# A nanobody against a cyanobacterial TrkA C-terminal domain protein

The starting design is a nanobody that lays all three CDR loops against a largely hydrophobic strand surface of its target, a TrkA C-terminal domain-containing protein from Cyanobacteriota.

Target: MLENHKLVDPSLVSVLILPNSSYCGISLNDIKIPEKCTLMGLLREGQIIPVKDNPTIYPEDYILAIAIHPMMVPALKVTLKKTRPCYYSLNDCLLEA

Starting design: QVQLQESGGGLEQPGGSLRLSCATSGVTGVIIVIGWYRQAPGKQRELVATFTSEDDIYYADFVEGRFTISRDNAKNTVYLQMNGLRPEDTAVYYCHAIELDTSTIRTSNYWGQGTQVTVSS

Modelled complex:
Amino acid sequence: MLENHKLVDPSLVSVLILPNSSYCGISLNDIKIPEKCTLMGLLREGQIIPVKDNPTIYPEDYILAIAIHPMMVPALKVTLKKTRPCYYSLNDCLLEA
Amino acid sequence: QVQLQESGGGLEQPGGSLRLSCATSGVTGVIIVIGWYRQAPGKQRELVATFTSEDDIYYADFVEGRFTISRDNAKNTVYLQMNGLRPEDTAVYYCHAIELDTSTIRTSNYWGQGTQVTVSS
């Protein structure tokens, strides 16, 4: 049960990136998110990589974003959880050494 | 445990200026959001200005360029420079922070005790 009275508090949204994510292999600064939201960075191996470093998004990363108004949390989550429609594209995100 | 302590409030004339300070201590995780809210008598608390990352800042529309948020990382302090004060800016101003524990990916909210700003005419 969500409390409606927290509409003005900024909220962190964190989304685990799976191999089938639409953002896997994309540079963080290239993704588009809803108005009144801002990207904060990636969480990777316990450390925050800031937006200014423009990291490439990989599986097991968390995308960190702030919804300025809590009403934007559902839209922000939907946006960041987008998946690719084609199963055969999963390996395109994981770069071969 | 994060502690926030505000200072710098007071009584001012319309068109005057004040600078609020918020000192932080006790941080064990990462502060991901830090900024200012205000609450006037009989009104709900509202966001004034906040950092949403190291370099990204959000201002509420009513600020209209009159207030500037800044930080001094060496002093662990966030400031709100308030210029062009109006009677409707009269409120208790609260410092607010969100701390992220990167090992658990959990957040905690922290609030200061507040500092009164009064703009009289």

Numbering runs sequentially along each chain, without an antibody scheme. All structures and binding effects here are computed predictions, not laboratory findings.

CDR1 rests on target Pro10, Leu12, Met40, Ile48 and Ile66. CDR2 reaches target Thr38, Met40, Ile66 and Ile68, and its Glu54 forms a salt bridge with target Lys52. CDR3 covers target Leu12, Leu43, Ile48 and Tyr62, while framework Tyr37 hydrogen-bonds to target Asp9.

Each step mutates the running best, initially the starting design, and is compared with it.

## CDR2 and neighboring CDR1

Step 1. Binder Tyr58 packs against target Ile68. In what direction, if any, would p.Tyr58Asn move predicted binding?

Result: Sharply downward. No reliable pose emerges. A short polar amide is probably a poor substitute for a ring lying against isoleucine.

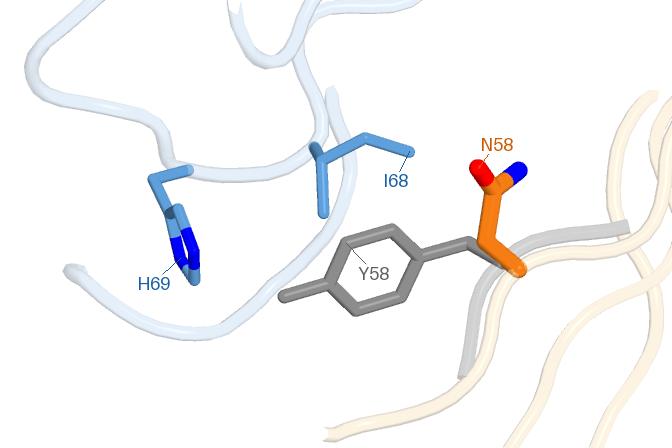
p.Tyr58Asn overlaid on the earlier pose near target Ile68 and His69, with the old side chain gray, the new orange and target residues blue. Throughout, dashed lines are the polar contacts of just the one model drawn; the text counts only contacts that most of the models share.

Step 2. Consider p.Thr52Ser, where the binder's threonine touches target Thr38 and Ile66. Does it raise, lower or preserve predicted binding?

Result: Lowers it greatly. The pose shifts, and serine keeps only the Ile66 contact. The missing methyl group likely helped fill this space.

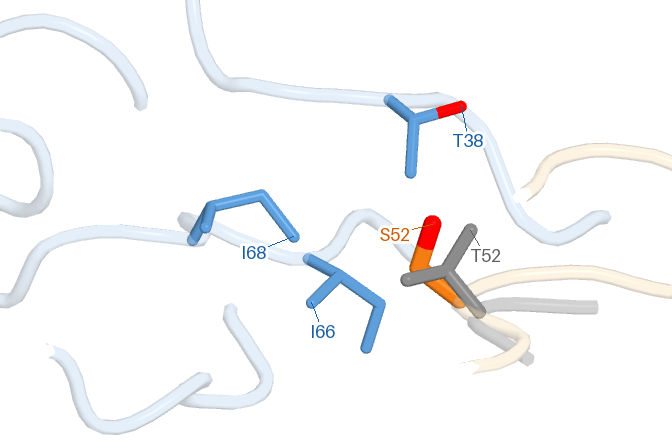
p.Thr52Ser with target Thr38, Ile66 and Ile68.

Step 3. Binder Ser53 touches target Met40, and Tyr58 meets target Ile68. Claim: a variant with p.Ser53Ile and p.Tyr58Asp is predicted to bind about as well as the running best. True or false?

Result: False; its predicted binding is far worse, and its placement is uncertain. Crowding at 53 or charge beside Ile68 could be responsible.

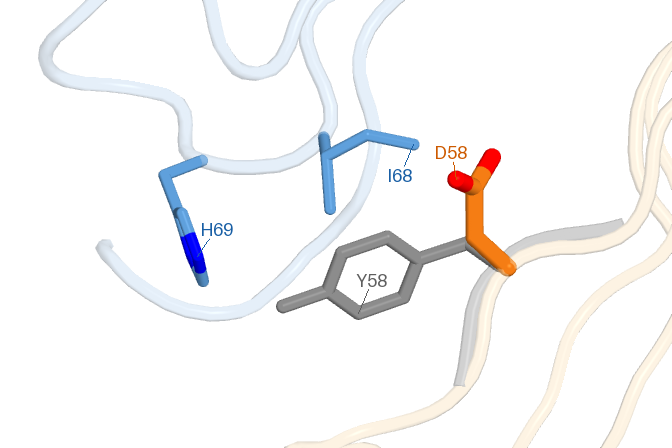
p.Tyr58Asp overlaid on the earlier pose near target Ile68 and His69.

Step 4. Binder Val33 sits against target Pro10 and Ile66. Which way, if any, would p.Val33Phe move predicted binding?

Result: Steeply downward. The ring keeps both partners, and binder His96 and Ile98 now reach Pro10. However, Tyr37 loses its hydrogen bond, Thr52 leaves target Ile66 and Ser53 leaves target Met40. The bulk seems to displace neighboring contacts.

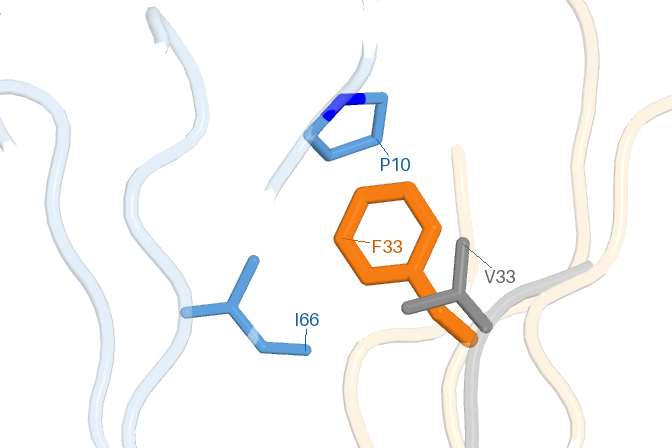
p.Val33Phe with target Pro10 and Ile66.

Step 5. Consider p.Thr50Val with p.Tyr58Glu. Binder Thr50 grazes target Pro10, while Tyr58 lies on target Ile68. Do they raise, lower or preserve predicted binding?

Result: They lower it. Glu58 still touches Ile68, but Val50 has no stable partner, and the binder's Tyr37 hydrogen bond and Ser53 contact disappear. Losing the ring may contribute, though neither mutation is tested alone.

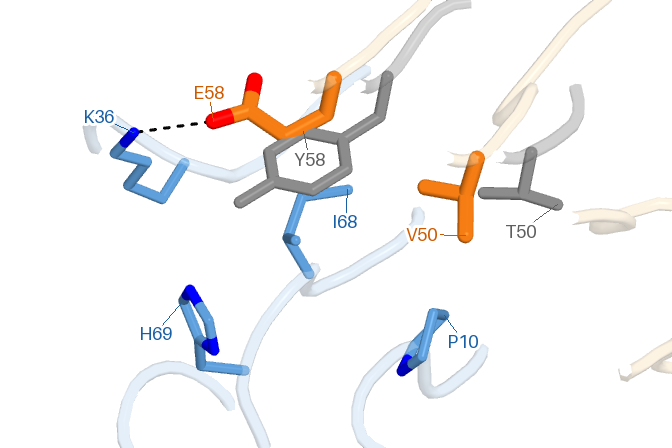
p.Tyr58Glu and p.Thr50Val with target Pro10, Lys36, Ile68 and His69.

Step 6. Binder Val30 touches target Ile48, and Asp55 has no lasting contact. Claim: p.Val30Leu with p.Asp55Glu leaves predicted binding about equal. True or false?

Result: False; predicted binding is worse. Leu30 keeps Ile48 and Glu55 stays unengaged. The binder loses Tyr37's hydrogen bond, Ser53's contact and Thr102's packing on target Leu43, for reasons the local contacts do not reveal.

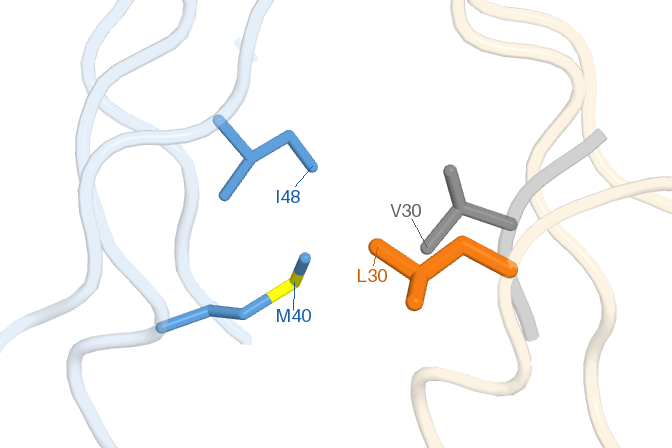
p.Val30Leu with target Met40 and Ile48.

## Around target Leu12 and Ile48

Step 7. In CDR3, binder Thr107 rests on target Leu12. In what direction, if any, would p.Thr107Met move predicted binding?

Result: Far downward, with no dependable pose. This spot may lack room for a long side chain, even a hydrophobic one.

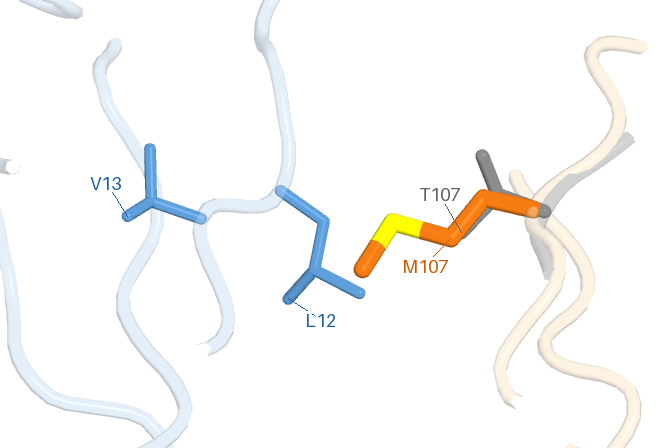
p.Thr107Met overlaid on the earlier pose near target Leu12 and Val13.

Step 8. Consider p.Ile32Leu in CDR1, where isoleucine contacts target Leu12 and Met40. Does it raise, lower or preserve predicted binding?

Result: Lowers it greatly, leaving the pose unresolved. The two residues are the same size, so branching at the beta carbon, next to the backbone, probably matters.

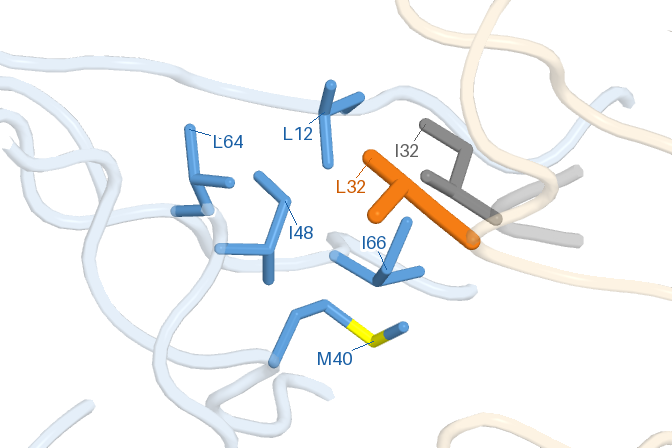
p.Ile32Leu with target Leu12, Met40, Ile48, Leu64 and Ile66.

Step 9. Binder Thr102 packs against target Leu43 and Ile48 and hydrogen-bonds to the target's Gly46 backbone. Claim: p.Thr102Glu leaves predicted binding about equal. True or false?

Result: False; predicted binding is much worse, without a convincing pose. Threonine offers both a methyl and a hydroxyl, whereas glutamate would likely push a charge against hydrophobic neighbors.

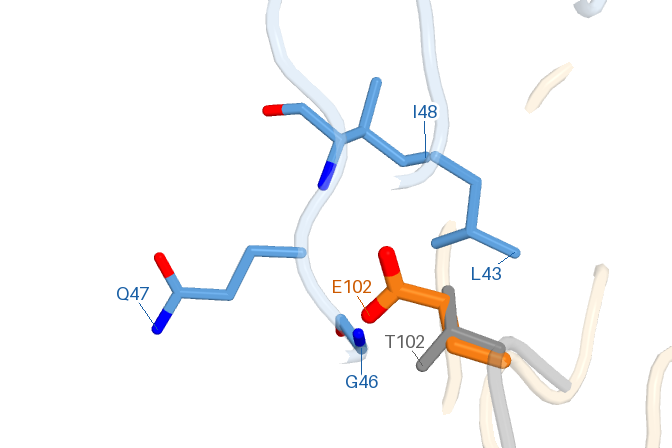
p.Thr102Glu overlaid on the earlier pose near target Leu43, Gly46, Gln47 and Ile48.

Step 10. Binder Val33 contacts target Pro10 and Ile66, and Tyr58 contacts target Ile68. Which way, if any, would p.Val33Ser with p.Tyr58Val move predicted binding?

Result: Strongly downward, and the binder cannot be placed reliably. Both mutations remove packing surface, so either could be the cause.

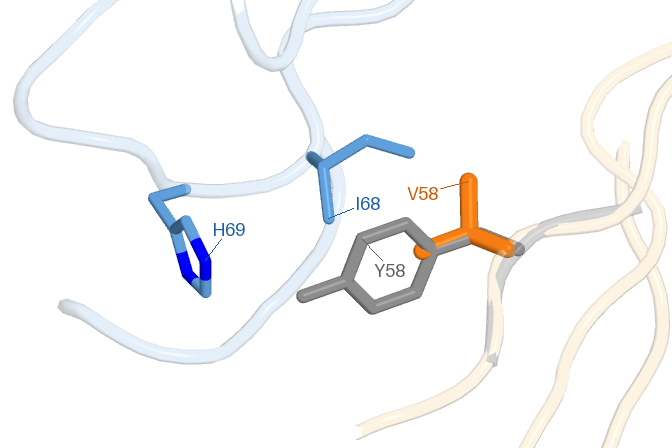
p.Tyr58Val overlaid on the earlier pose near target Ile68 and His69.

Step 11. Consider p.Leu100Ala with p.Thr107Leu. Binder Leu100 brushes target Leu12, Ile48 and Leu64, and Thr107 touches Leu12. Do they raise, lower or preserve predicted binding?

Result: They lower it greatly, and no trustworthy pose appears. Crowding at 107 would fit step 7, but a gap at 100 is also plausible.

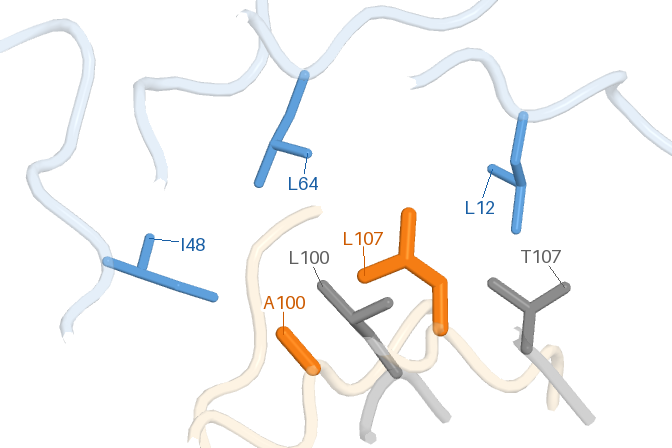
p.Thr107Leu and p.Leu100Ala with target Leu12, Ile48 and Leu64.

## Around target Thr38, Pro10 and Val8

Step 12. In CDR2, binder Asp56 hydrogen-bonds to target Thr38. Claim: the p.Asp56Lys variant and the running best are predicted to bind about equally. True or false?

Result: False; the variant is predicted to bind better and becomes the running best. Lysine packs against Thr38, while binder Leu47 and Tyr58 gain contact with target Val8. This added hydrophobic contact may outweigh the lost hydrogen bond.

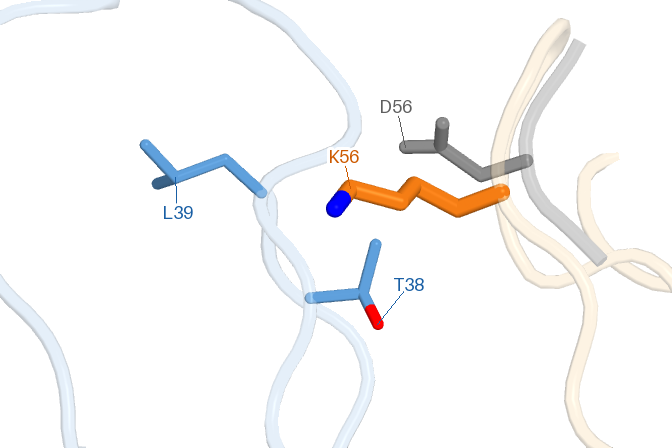
p.Asp56Lys with target Thr38 and Leu39.

Step 13. With Lys56 present, binder Val33 still touches target Pro10 and Ile66. In what direction, if any, would p.Val33Phe now move predicted binding?

Result: Far downward. The ring keeps both partners, but the pose shifts. Binder Tyr37 gains Pro10 packing and a hydrogen bond to the target's Val8 backbone, while Leu47 loses Val8 and Pro10, and Thr52 loses Ile66. Phenylalanine again appears too large.

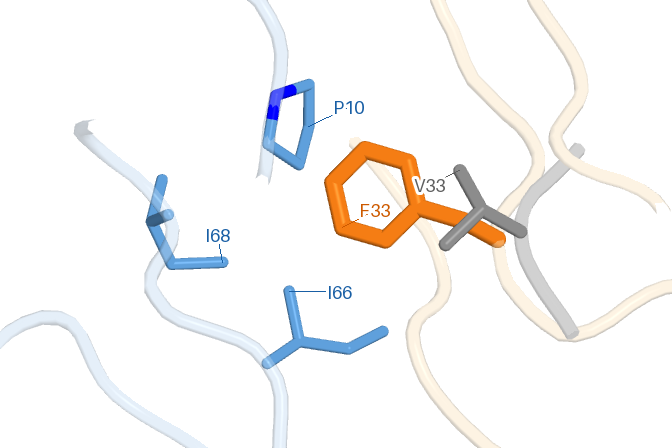
p.Val33Phe with target Pro10, Ile66 and Ile68.

Step 14. Consider p.Tyr58Asn now that the binder's tyrosine spans target Val8 and Ile68. Does it raise, lower or preserve predicted binding?

Result: Lowers it. Asparagine reaches only Ile68, and binder Leu47 loses target Pro10. The ring's breadth is probably what suits this site.

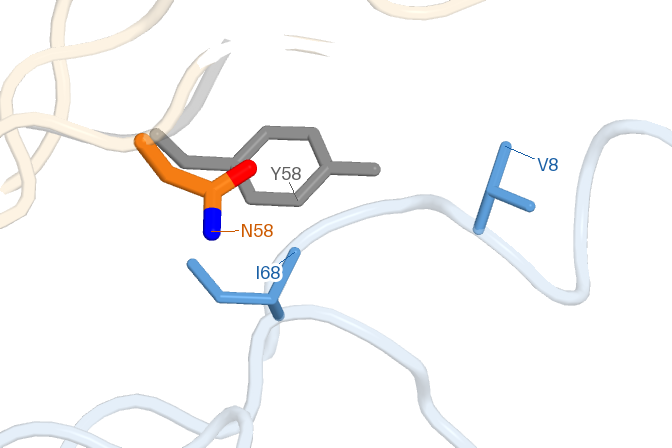
p.Tyr58Asn with target Val8 and Ile68.

## Across the target's strands

Step 15. Binder Ile32 contacts target Leu12 and Met40, and Ser53 also meets Met40. Claim: p.Ile32Val with p.Ser53Gly leaves predicted binding about equal. True or false?

Result: False; predicted binding is better, and both mutations join the running best. Val32 keeps both partners, Gly53 only skims target Met40 and Ile66, and Lys56 leaves target Thr38. Valine retains beta branching and smaller residues may ease the fit, but neither mutation can be credited alone.

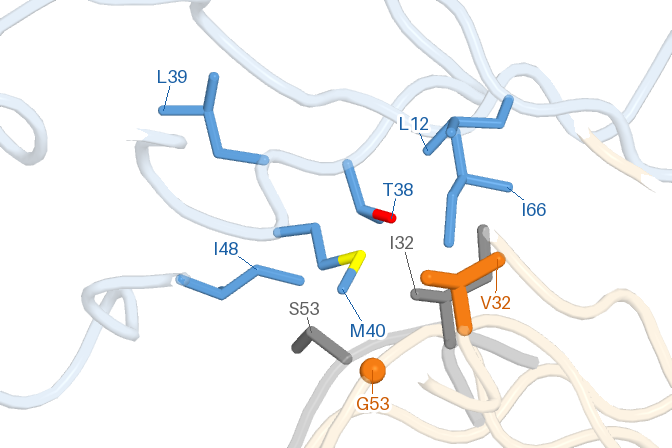
p.Ile32Val and p.Ser53Gly with target Leu12, Thr38, Leu39, Met40, Ile48 and Ile66.

Step 16. Binder Glu54 now only grazes target Lys52, while Leu100 packs against target Leu12. Which way, if any, would p.Glu54Met with p.Leu100Gln move predicted binding?

Result: Sharply downward, with no settled pose. A polar amide may suit the Leu12 patch poorly, although losing the charge at 54 could also matter.

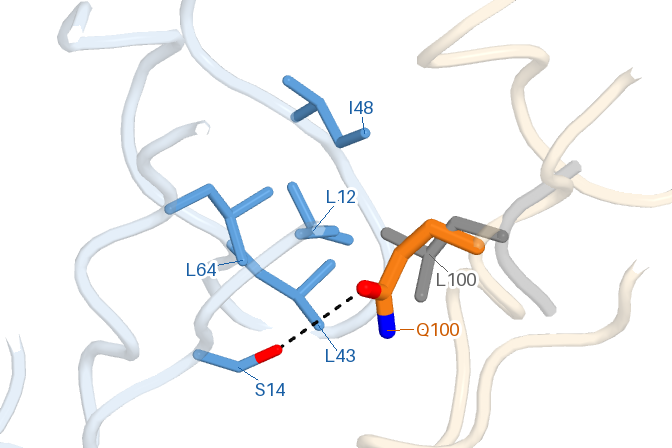
p.Leu100Gln with target Leu12, Ser14, Leu43, Ile48 and Leu64.

Step 17. Consider p.Ile105Leu in CDR3, where isoleucine lies on target Leu43 and Tyr62. Does it raise, lower or preserve predicted binding?

Result: Roughly preserves it, and the running best keeps isoleucine. Leucine makes the same contacts, suggesting that this site accepts either shape.

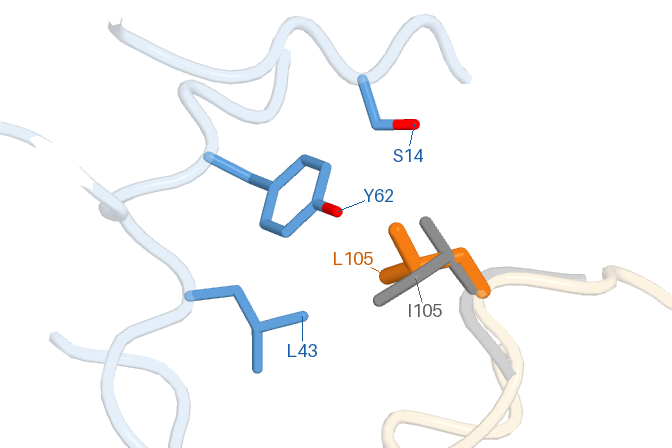
p.Ile105Leu with target Ser14, Leu43 and Tyr62.

Step 18. Binder Thr52 now packs only against target Ile66. Claim: p.Thr52Leu leaves predicted binding about equal. True or false?

Result: False; predicted binding is better, and the mutation is kept. Leucine reaches target Pro10, Thr38, Ile66 and Ile68. Together with step 2, this suggests a space that rewards hydrophobic filling.

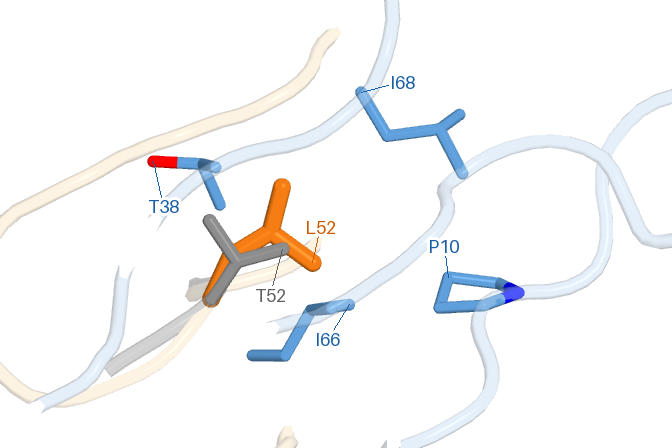
p.Thr52Leu with target Pro10, Thr38, Ile66 and Ile68.

## What the target wants

The best design overall carries p.Ile32Val, p.Thr52Leu, p.Ser53Gly and p.Asp56Lys. It has a confidently modelled interface and is predicted to bind far better than the start.

Final design: QVQLQESGGGLEQPGGSLRLSCATSGVTGVIVVIGWYRQAPGKQRELVATFLGEDKIYYADFVEGRFTISRDNAKNTVYLQMNGLRPEDTAVYYCHAIELDTSTIRTSNYWGQGTQVTVSS

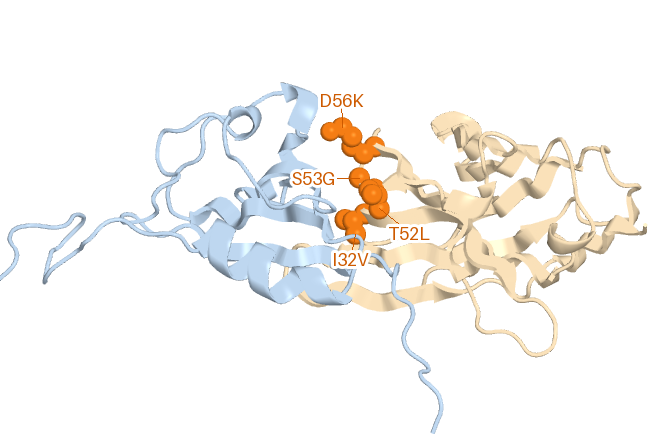
The whole final complex, with the target pale blue, the binder pale orange and side chains that differ from the start as orange spheres.

The predictions favor closely fitted hydrophobic side chains. On the binder, that means leucine at 52 to fill the space around target Ile66, and tyrosine at 58 across target Val8 and Ile68. They favor compact, beta-branched residues at 32, 33 and 107 against target Pro10, Leu12 and Met40, and threonine at 102 for its packing and backbone hydrogen bond. Position 105 takes isoleucine or leucine, and lysine is preferred to aspartate at 56. Glycine at 53 and leucine at 100 have support only from paired mutations. Val30 and framework Tyr37 and Leu47 complete the modelled interface.

The predictions disfavor an aromatic ring at 33, leucine at 32, long side chains at 107, glutamate at 102, shrinking 52 to serine, and giving up the ring at 58.